Student: The target is a MarR family transcriptional regulator from Pseudomonas: MEAFFFGYQAFTAKADEMLERRGLSRVHQRIVFFIGRYPDLSVKELLDRLGVSKQALNMPLRQLTEMGLVQGVASPTDKRKRLLCLTPDGTSLEESLRREQVKLLQKAFAQAGEAAVDGWMAVNRALGDSRQA

The starting antibody Fv, numbered sequentially along each chain, is: VH: DVQLQESGPSLVKPSQTLSLTCSVTGDSDDVAFSSWIRKFPGNRLEYMGYVLSDGRTYYNPSLKSRISITRDTSKNQYYLDLNSVTTEDTATYYCANIALDYWGQGTLVTVSA VL: DIVLTQSPATLSVTPGNSVSLSCRASQSVSNNLHWYQQKSHESPRLLIKYVKTLMSGIPSRFSGSGSGTDFTLSINSVETEDFGMYFCQQWYRYNATFGGGTKLEIK

Structure prediction before any mutation:
Amino acid sequence: MEAFFFGYQAFTAKADEMLERRGLSRVHQRIVFFIGRYPDLSVKELLDRLGVSKQALNMPLRQLTEMGLVQGVASPTDKRKRLLCLTPDGTSLEESLRREQVKLLQKAFAQAGEAAVDGWMAVNRALGDSRQA
Amino acid sequence: DVQLQESGPSLVKPSQTLSLTCSVTGDSDDVAFSSWIRKFPGNRLEYMGYVLSDGRTYYNPSLKSRISITRDTSKNQYYLDLNSVTTEDTATYYCANIALDYWGQGTLVTVSA
Amino acid sequence: DIVLTQSPATLSVTPGNSVSLSCRASQSVSNNLHWYQQKSHESPRLLIKYVKTLMSGIPSRFSGSGSGTDFTLSINSVETEDFGMYFCQQWYRYNATFGGGTKLEIK
């Protein structure tokens, strides 16, 4: 349990620092991650993937939009439907955050060795499957 | 400070592949690189596309059958390949970050028989 | 595809006078319109983001206005270093496009 806690804390530390410099938090990172990964995502689809209430999403999403990191666009197939996409600034932020987290993992993987990485992957898959939504 | 520099051939024959490299120095955790833009002789600018560190790409629809943008994170470089070039591909090619506020100096590529 | 039409194509001005450069989009780009300057033998330089946000180090004589489809770059009291090409650029969705440019020249 202690190793899992400190591992998570280390994994998030640089990204949290980068977010704090912009007045943002982990919820903002998760929002830009999903919008970037799933182009043309509706607000409803974003809620489903985040697993949060609309009330919990509204302010962070508005903040990202006002900062010019996220934009809403009309659906090409249904003009009443609003879809979400990242702006270039939002894409740059999401890329920078993910890149730093990947750097940390790659360093840890190299230090721990292939067998430890395989075990870590297996454990994390098992945990993820138990949470399947 | 972040600096970008394009390199590659200045002359390419029609039907060949144009291949360019962008080298990035002064790496910053705040800046995401990997865009290519070109400027044609008539001063028309065209956004070509980008690649992200996880392999996701965006390509201008007008180029998508011919363009490939890739990266080598270990060398802090990324690459443009444009297949089956014609004289219409003669342009100055720039690399830039995704937000387009850091640009390389540009390299002129002439496509000529 | 969103077409950006810049006018005039060439604008001649005596230093000290003020000018306005127009950019018109074929459909609304909301506030996702940006302005670049490019001088001879130089790379494009971002002047203004999101219609009116001036980039760091850009003189206050530059300003932007407009919304939706009609946008303006204004230069108050043009200086000799301001001559060159000016481009508007939009990125409303994934397909970024540039305007054809306005050449700002002396006289």

Tutor: The structures, and every verdict on whether binding rises, falls or holds, are computed rather than measured.

Student: Heavy-chain Asp29 in CDR-H1 forms salt bridges with target Lys14 and Arg21, and light-chain Tyr92 in CDR-L3 rests against target Val73. Would Asp29Arg/Tyr92Lys tighten or loosen the predicted grip?

Tutor: Loosen it. Arg29 keeps a backbone hydrogen bond to target Arg99 but loses the salt bridges, and Lys92 finds no steady partner. Reversing a charge beside basic residues and removing a packing ring could both cost something.

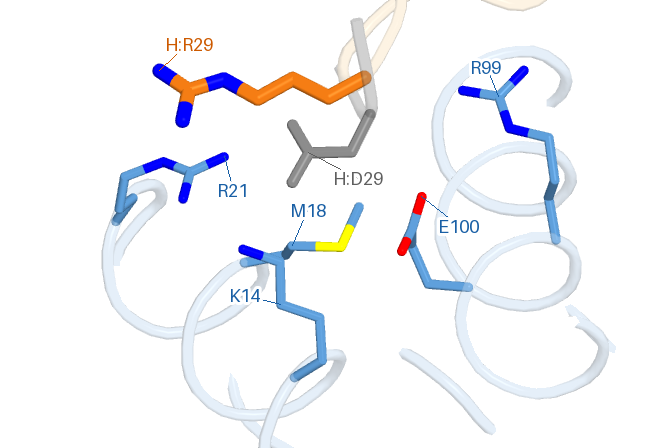
Heavy-chain Asp29Arg near target Lys14, Arg21 and Arg99, with the old side chain gray, the new one orange and target residues blue. These views use one predicted model apiece and draw its polar contacts as dashes; the discussion ignores those that don't recur across predictions.

Student: Heavy-chain Val31 bonds through its backbone to target Arg99, and light-chain framework Lys49 pairs with target Asp89. Quick check on Val31Thr/Lys49Leu: gain, loss or wash?

Tutor: A large predicted loss, with no reliable binding arrangement. Leucine cannot form a salt bridge, so I suspect Lys49Leu, but neither mutation is isolated.

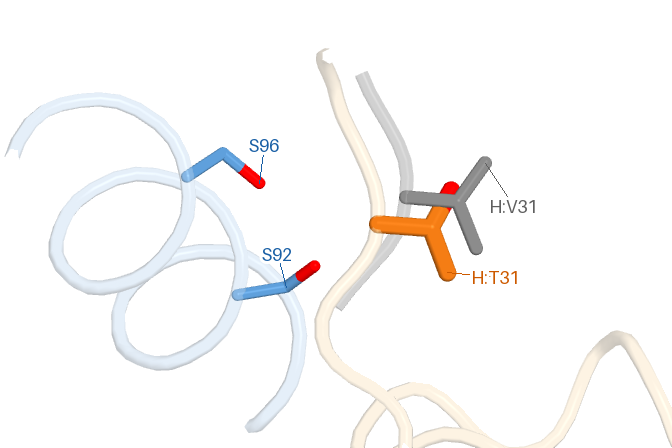
Heavy-chain Val31Thr near target Ser92 and Ser96.

Student: Heavy-chain Asp30 pairs with target Arg21 and Arg22, Asp54 with target Arg98, and Ile98 lies against target Pro88 and Thr91. Light-chain Tyr94 touches target Pro39 and bonds to the target's Asp40 backbone. Does heavy-chain Asp30Asn/Asp54Thr/Ile98Ala with light-chain Tyr94Phe help or hurt?

Tutor: It hurts the prediction badly, and the complex becomes uncertain. Negative charge, hydrophobic bulk and a hydroxyl disappear together, so the blame can't be assigned.

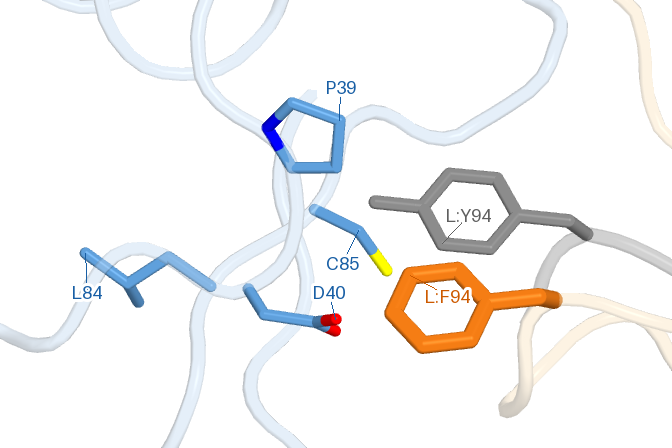
Light-chain Tyr94Phe near target Pro39, Asp40 and Cys85.

Student: In heavy-chain CDR-H2, Leu52 sits against target Thr91 and Glu95, near Asp54's salt bridge. Would Leu52Lys/Asp54Tyr strengthen or weaken the hold?

Tutor: Weaken it greatly, by prediction, and no convincing complex emerges. Removing an acid and adding a base near target Arg98 plausibly replaces attraction with repulsion.

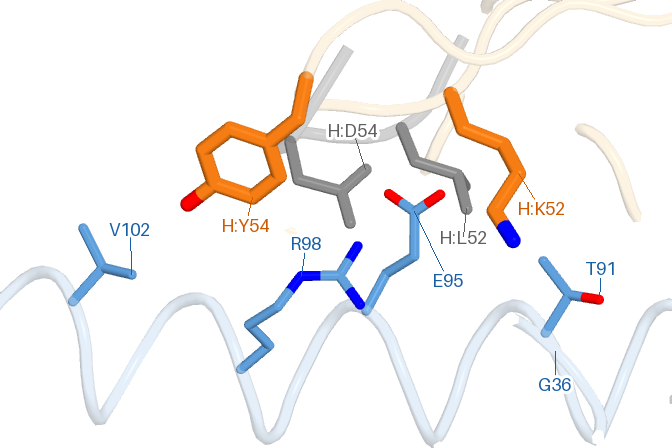
Heavy-chain Leu52Lys/Asp54Tyr near target Thr91, Glu95 and Arg98.

Student: Heavy-chain Asp54 both packs against target Arg98 and pairs with its charge. Is Asp54Phe alone a gain, loss or wash?

Tutor: A large computed loss. The ring still touches Arg98, but the salt bridge goes, and heavy-chain Tyr50 leaves target Thr91. Packing apparently cannot substitute for charge here, which also fits the threonine and tyrosine mutants.

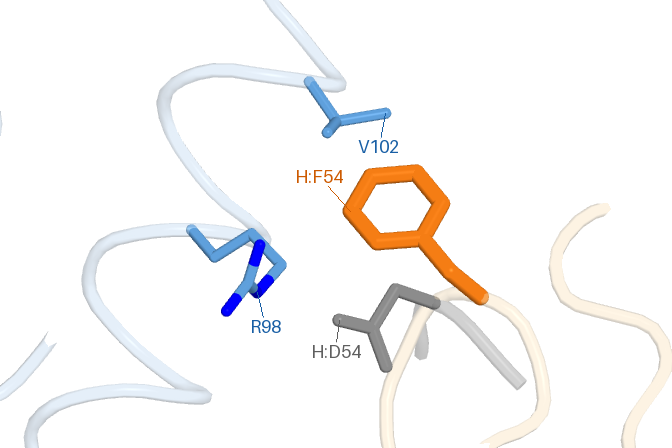
Heavy-chain Asp54Phe near target Arg98 and Val102.

Student: Heavy-chain Ser28 makes a backbone bond to target Arg99, beside the salt-bridging Asp29 and Asp30. Does Ser28Asn/Asp29Met/Asp30Arg help or hurt when combined with light-chain Tyr94Arg, at the target's Pro39 and Asp40?

Tutor: It is predicted to hurt severely. The new heavy-chain residues only graze the target, while Arg94 keeps the Pro39 contact without the Asp40 bond. Stripping acids from a loop facing basic residues is a likely contributor.

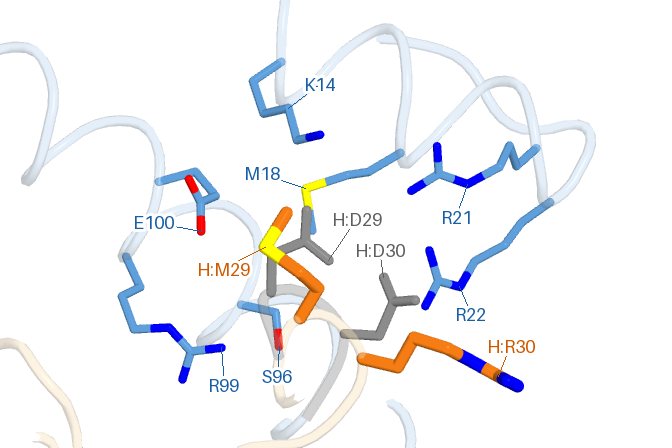
Heavy-chain Asp29Met/Asp30Arg near target Lys14, Arg21, Arg22 and Arg99.

Student: Heavy-chain Ser53 hydrogen-bonds to target Glu95 and Arg98, and Val31 to target Arg99. Light-chain Trp91 bonds to target Gln71 and touches target Pro88, while Tyr92 covers target Val73. Would heavy-chain Val31His/Ser53Asp with light-chain Trp91Tyr/Tyr92Asp tighten or loosen things?

Tutor: Loosen them sharply, in the model. Asp53 gains a salt bridge to target Arg99 but sits close to the like-charged Glu95. His31 bonds to target Ser96 instead, Tyr91 loses Gln71, and Asp92 has no steady contact. Any of these may contribute.

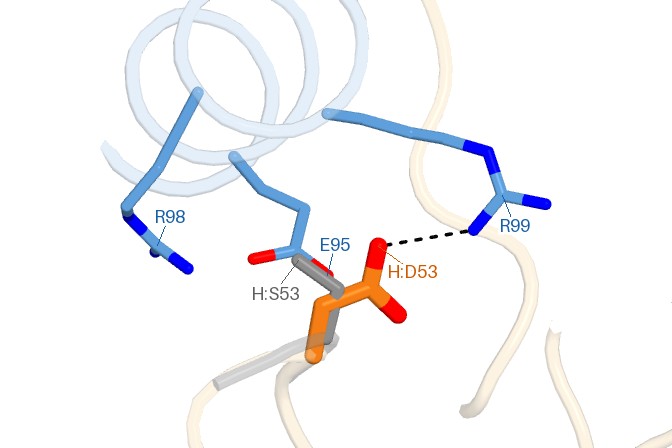
Heavy-chain Ser53Asp near target Glu95, Arg98 and Arg99.

Student: Light-chain Asn32 in CDR-L1 hydrogen-bonds to target Gln71. What about Asn32Gln: gain, loss or wash?

Tutor: A predicted gain, and it becomes the baseline. Gln32 packs against Gln71 instead. Light-chain Tyr92 gains a bond to the target's Ala74 backbone, and Arg93 reaches target Pro76. The longer side chain may seat neighbouring CDR-L3 better along this strand.

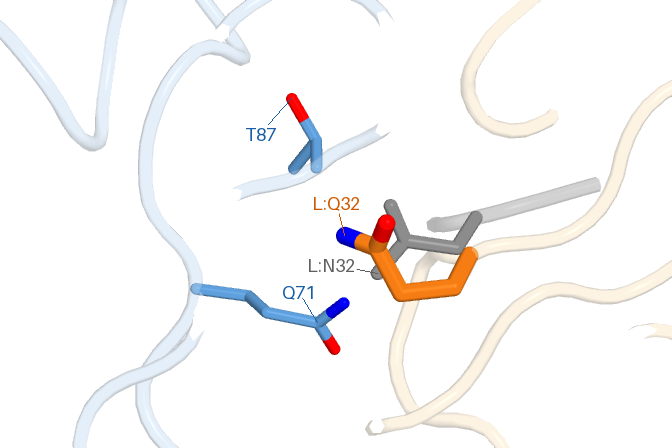
Light-chain Asn32Gln near target Gln71 and Thr87.

Student: Light-chain Trp91 leans on target Pro88 and bonds through its backbone to target Gln71. Does Trp91Tyr alone help or hurt?

Tutor: It hurts predicted binding. Tyrosine still meets Pro88, but the Gln71 bond goes, as does light-chain Tyr94's bond to the target's Asp40 backbone. The larger ring probably holds the loop in position.

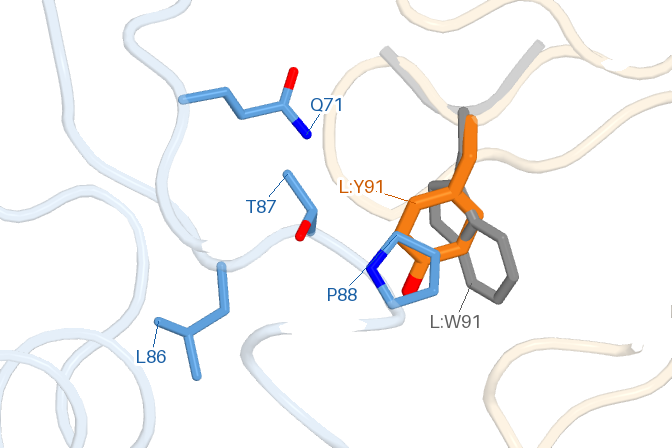
Light-chain Trp91Tyr near target Gln71 and Pro88.

Student: Heavy-chain Tyr50 touches target Thr91. Light-chain Arg93 pairs with target Asp40, bonds to Gln71, and lies across Val73, Pro76 and Cys85. Would Tyr50Phe/Arg93Gly tighten or loosen the grip?

Tutor: Tighten it, by prediction, so both mutations enter the baseline. Phe50 still touches Thr91, while Gly93 keeps only the backbone bond to Gln71. The contacts don't explain this gain, and neither mutation can take sole credit.

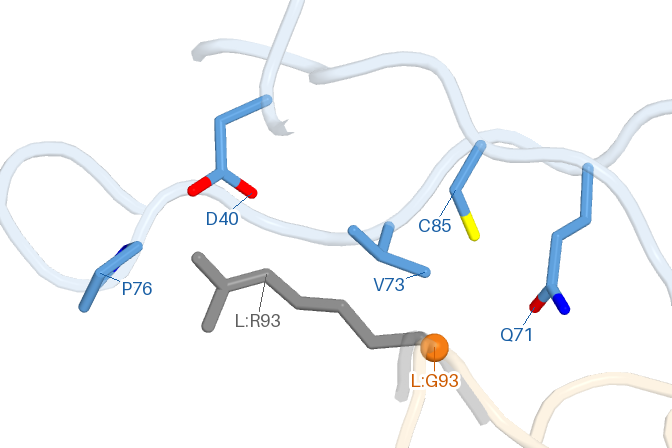
Light-chain Arg93Gly near target Asp40, Gln71, Val73 and Pro76.

Student: Light-chain Tyr92 now covers target Val73 and bonds to the target's Ala74 backbone. Tyr92Ser: gain, loss or wash?

Tutor: A large modelled loss. Serine makes no lasting contact, light-chain Gln32 and Trp91 lose target Gln71, and heavy-chain Phe50 loses target Thr91. Lysine and aspartate also lacked contacts here, suggesting that the ring anchors this region.

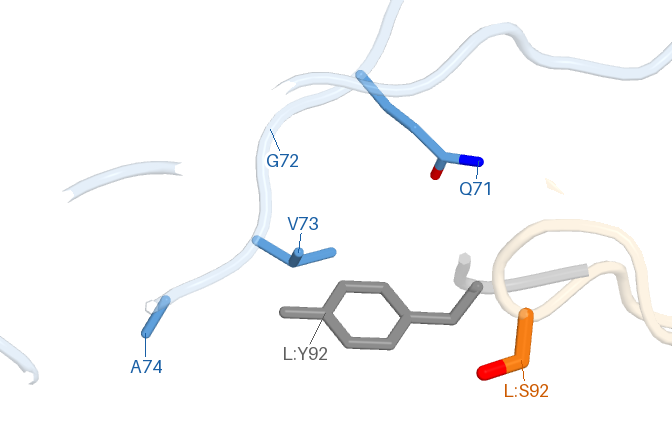
Light-chain Tyr92Ser near target Val73 and Ala74.

Student: Heavy-chain Phe33 and Thr57 have no steady target contact, and Ala99 in CDR-H3 just brushes target Pro88 and Asp89. Light-chain Gly93 has its backbone bond to target Gln71. Does heavy-chain Phe33Ser/Thr57Ala/Ala99Ser with light-chain Gly93Arg help or hurt?

Tutor: It helps in the prediction, giving a new baseline. Ser33 hydrogen-bonds to target Glu95, and Ser99 to target Asp89 and Ser92. Ala57 stays out of contact, while Arg93 recovers target Asp40, Val73 and Pro76. The antibody shifts: heavy-chain Asp29 trades target Lys14 for Lys103, and Asp30 loses target Arg21. Small hydroxyls seem to suit this polar helix, though their contribution isn't isolated.

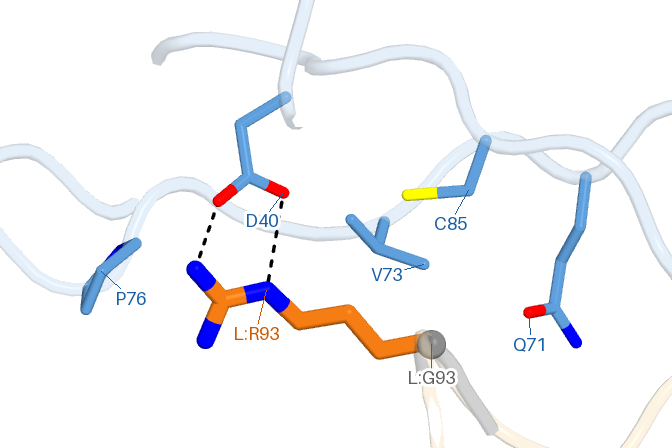
Light-chain Gly93Arg near target Asp40, Gln71, Val73 and Pro76.

Student: Heavy-chain Ser53 bonds to target Glu95 through both backbone and side chain. Would Ser53Ile tighten or loosen the hold?

Tutor: Neither, likely. Predicted binding is about the same, so the baseline keeps serine. Isoleucine retains the backbone bond and packs against Glu95, suggesting that the hydroxyl is dispensable.

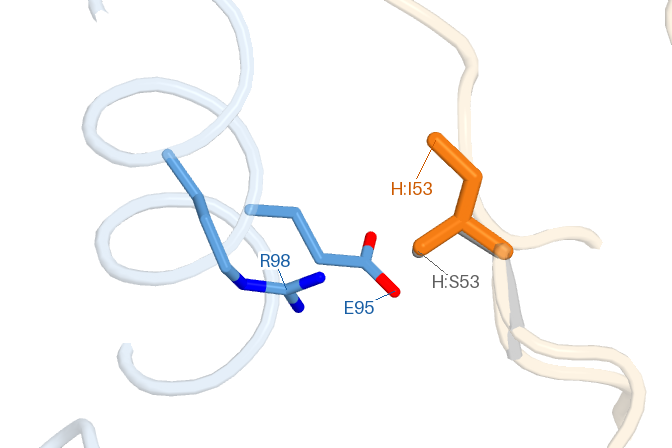
Heavy-chain Ser53Ile near target Glu95 and Arg98.

Student: Heavy-chain Ser33 also hydrogen-bonds to target Glu95. Is Ser33Lys a gain, loss or wash?

Tutor: A predicted loss. Instead of pairing with Glu95, lysine ends up near the positive target Arg99. Heavy-chain Ala32 and Ser53 lose contacts with Glu95, and Asp29 loses target Lys103. Length and charge repulsion may both disturb the fit.

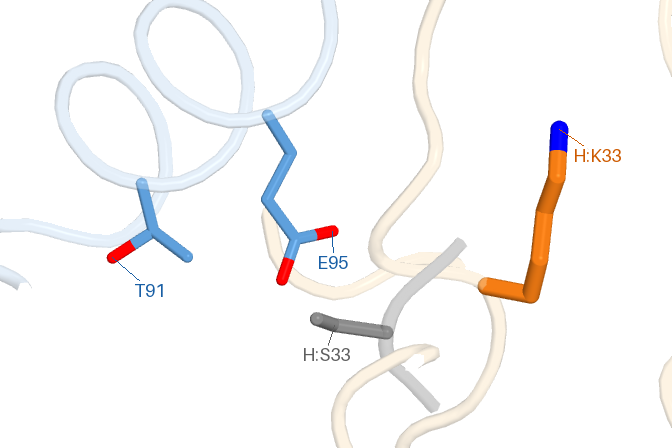
Heavy-chain Ser33Lys near target Thr91 and Glu95.

Student: Which design comes out best?

Tutor: The one with heavy-chain Phe33Ser/Tyr50Phe/Thr57Ala/Ala99Ser and light-chain Asn32Gln, with light-chain Arg93 restored. Its modelled interface is confident, and it is predicted to bind far better than the start: VH: DVQLQESGPSLVKPSQTLSLTCSVTGDSDDVASSSWIRKFPGNRLEYMGFVLSDGRAYYNPSLKSRISITRDTSKNQYYLDLNSVTTEDTATYYCANISLDYWGQGTLVTVSA VL: DIVLTQSPATLSVTPGNSVSLSCRASQSVSNQLHWYQQKSHESPRLLIKYVKTLMSGIPSRFSGSGSGTDFTLSINSVETEDFGMYFCQQWYRYNATFGGGTKLEIK

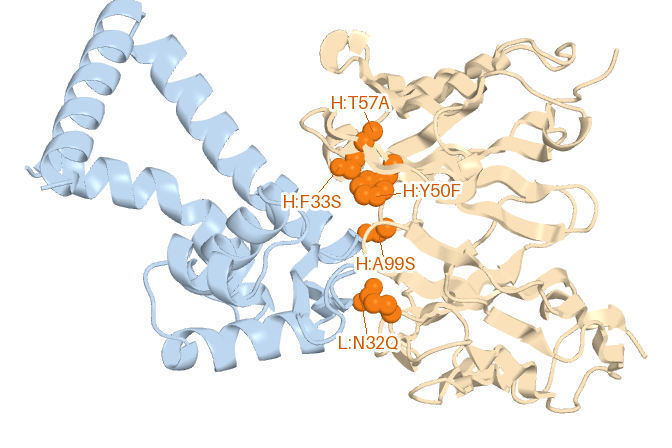
The whole final complex, with the target pale blue, the binder pale orange and side chains that differ from the start as orange spheres.

Student: So what does this target want from a binder?

Tutor: On the light chain, the predictions favor large aromatics, Trp91 against target Pro88 and Tyr92 against target Val73, with glutamine at position 32. Lys49 and Tyr50 engage target Asp89, and Tyr94 meets target Pro39 and Asp40, though none is tested alone. Position 93 appears in improved designs as either arginine or glycine.

On the heavy chain, they favor serines at 33 and 99 facing the target's Glu95, Asp89 and Ser92, hydrophobic Ile98 against its Pro88 and Thr91, and acidic Asp29 near its basic residues. Position 53 accepts serine or isoleucine. Asp54 seems worth keeping, although its salt bridge to target Arg98 is absent from the final model.

They argue against shrinking the aromatics at light-chain 91 and 92, removing the heavy-chain acids, or placing positive charge near target Arg99, even when Glu95 looks within reach.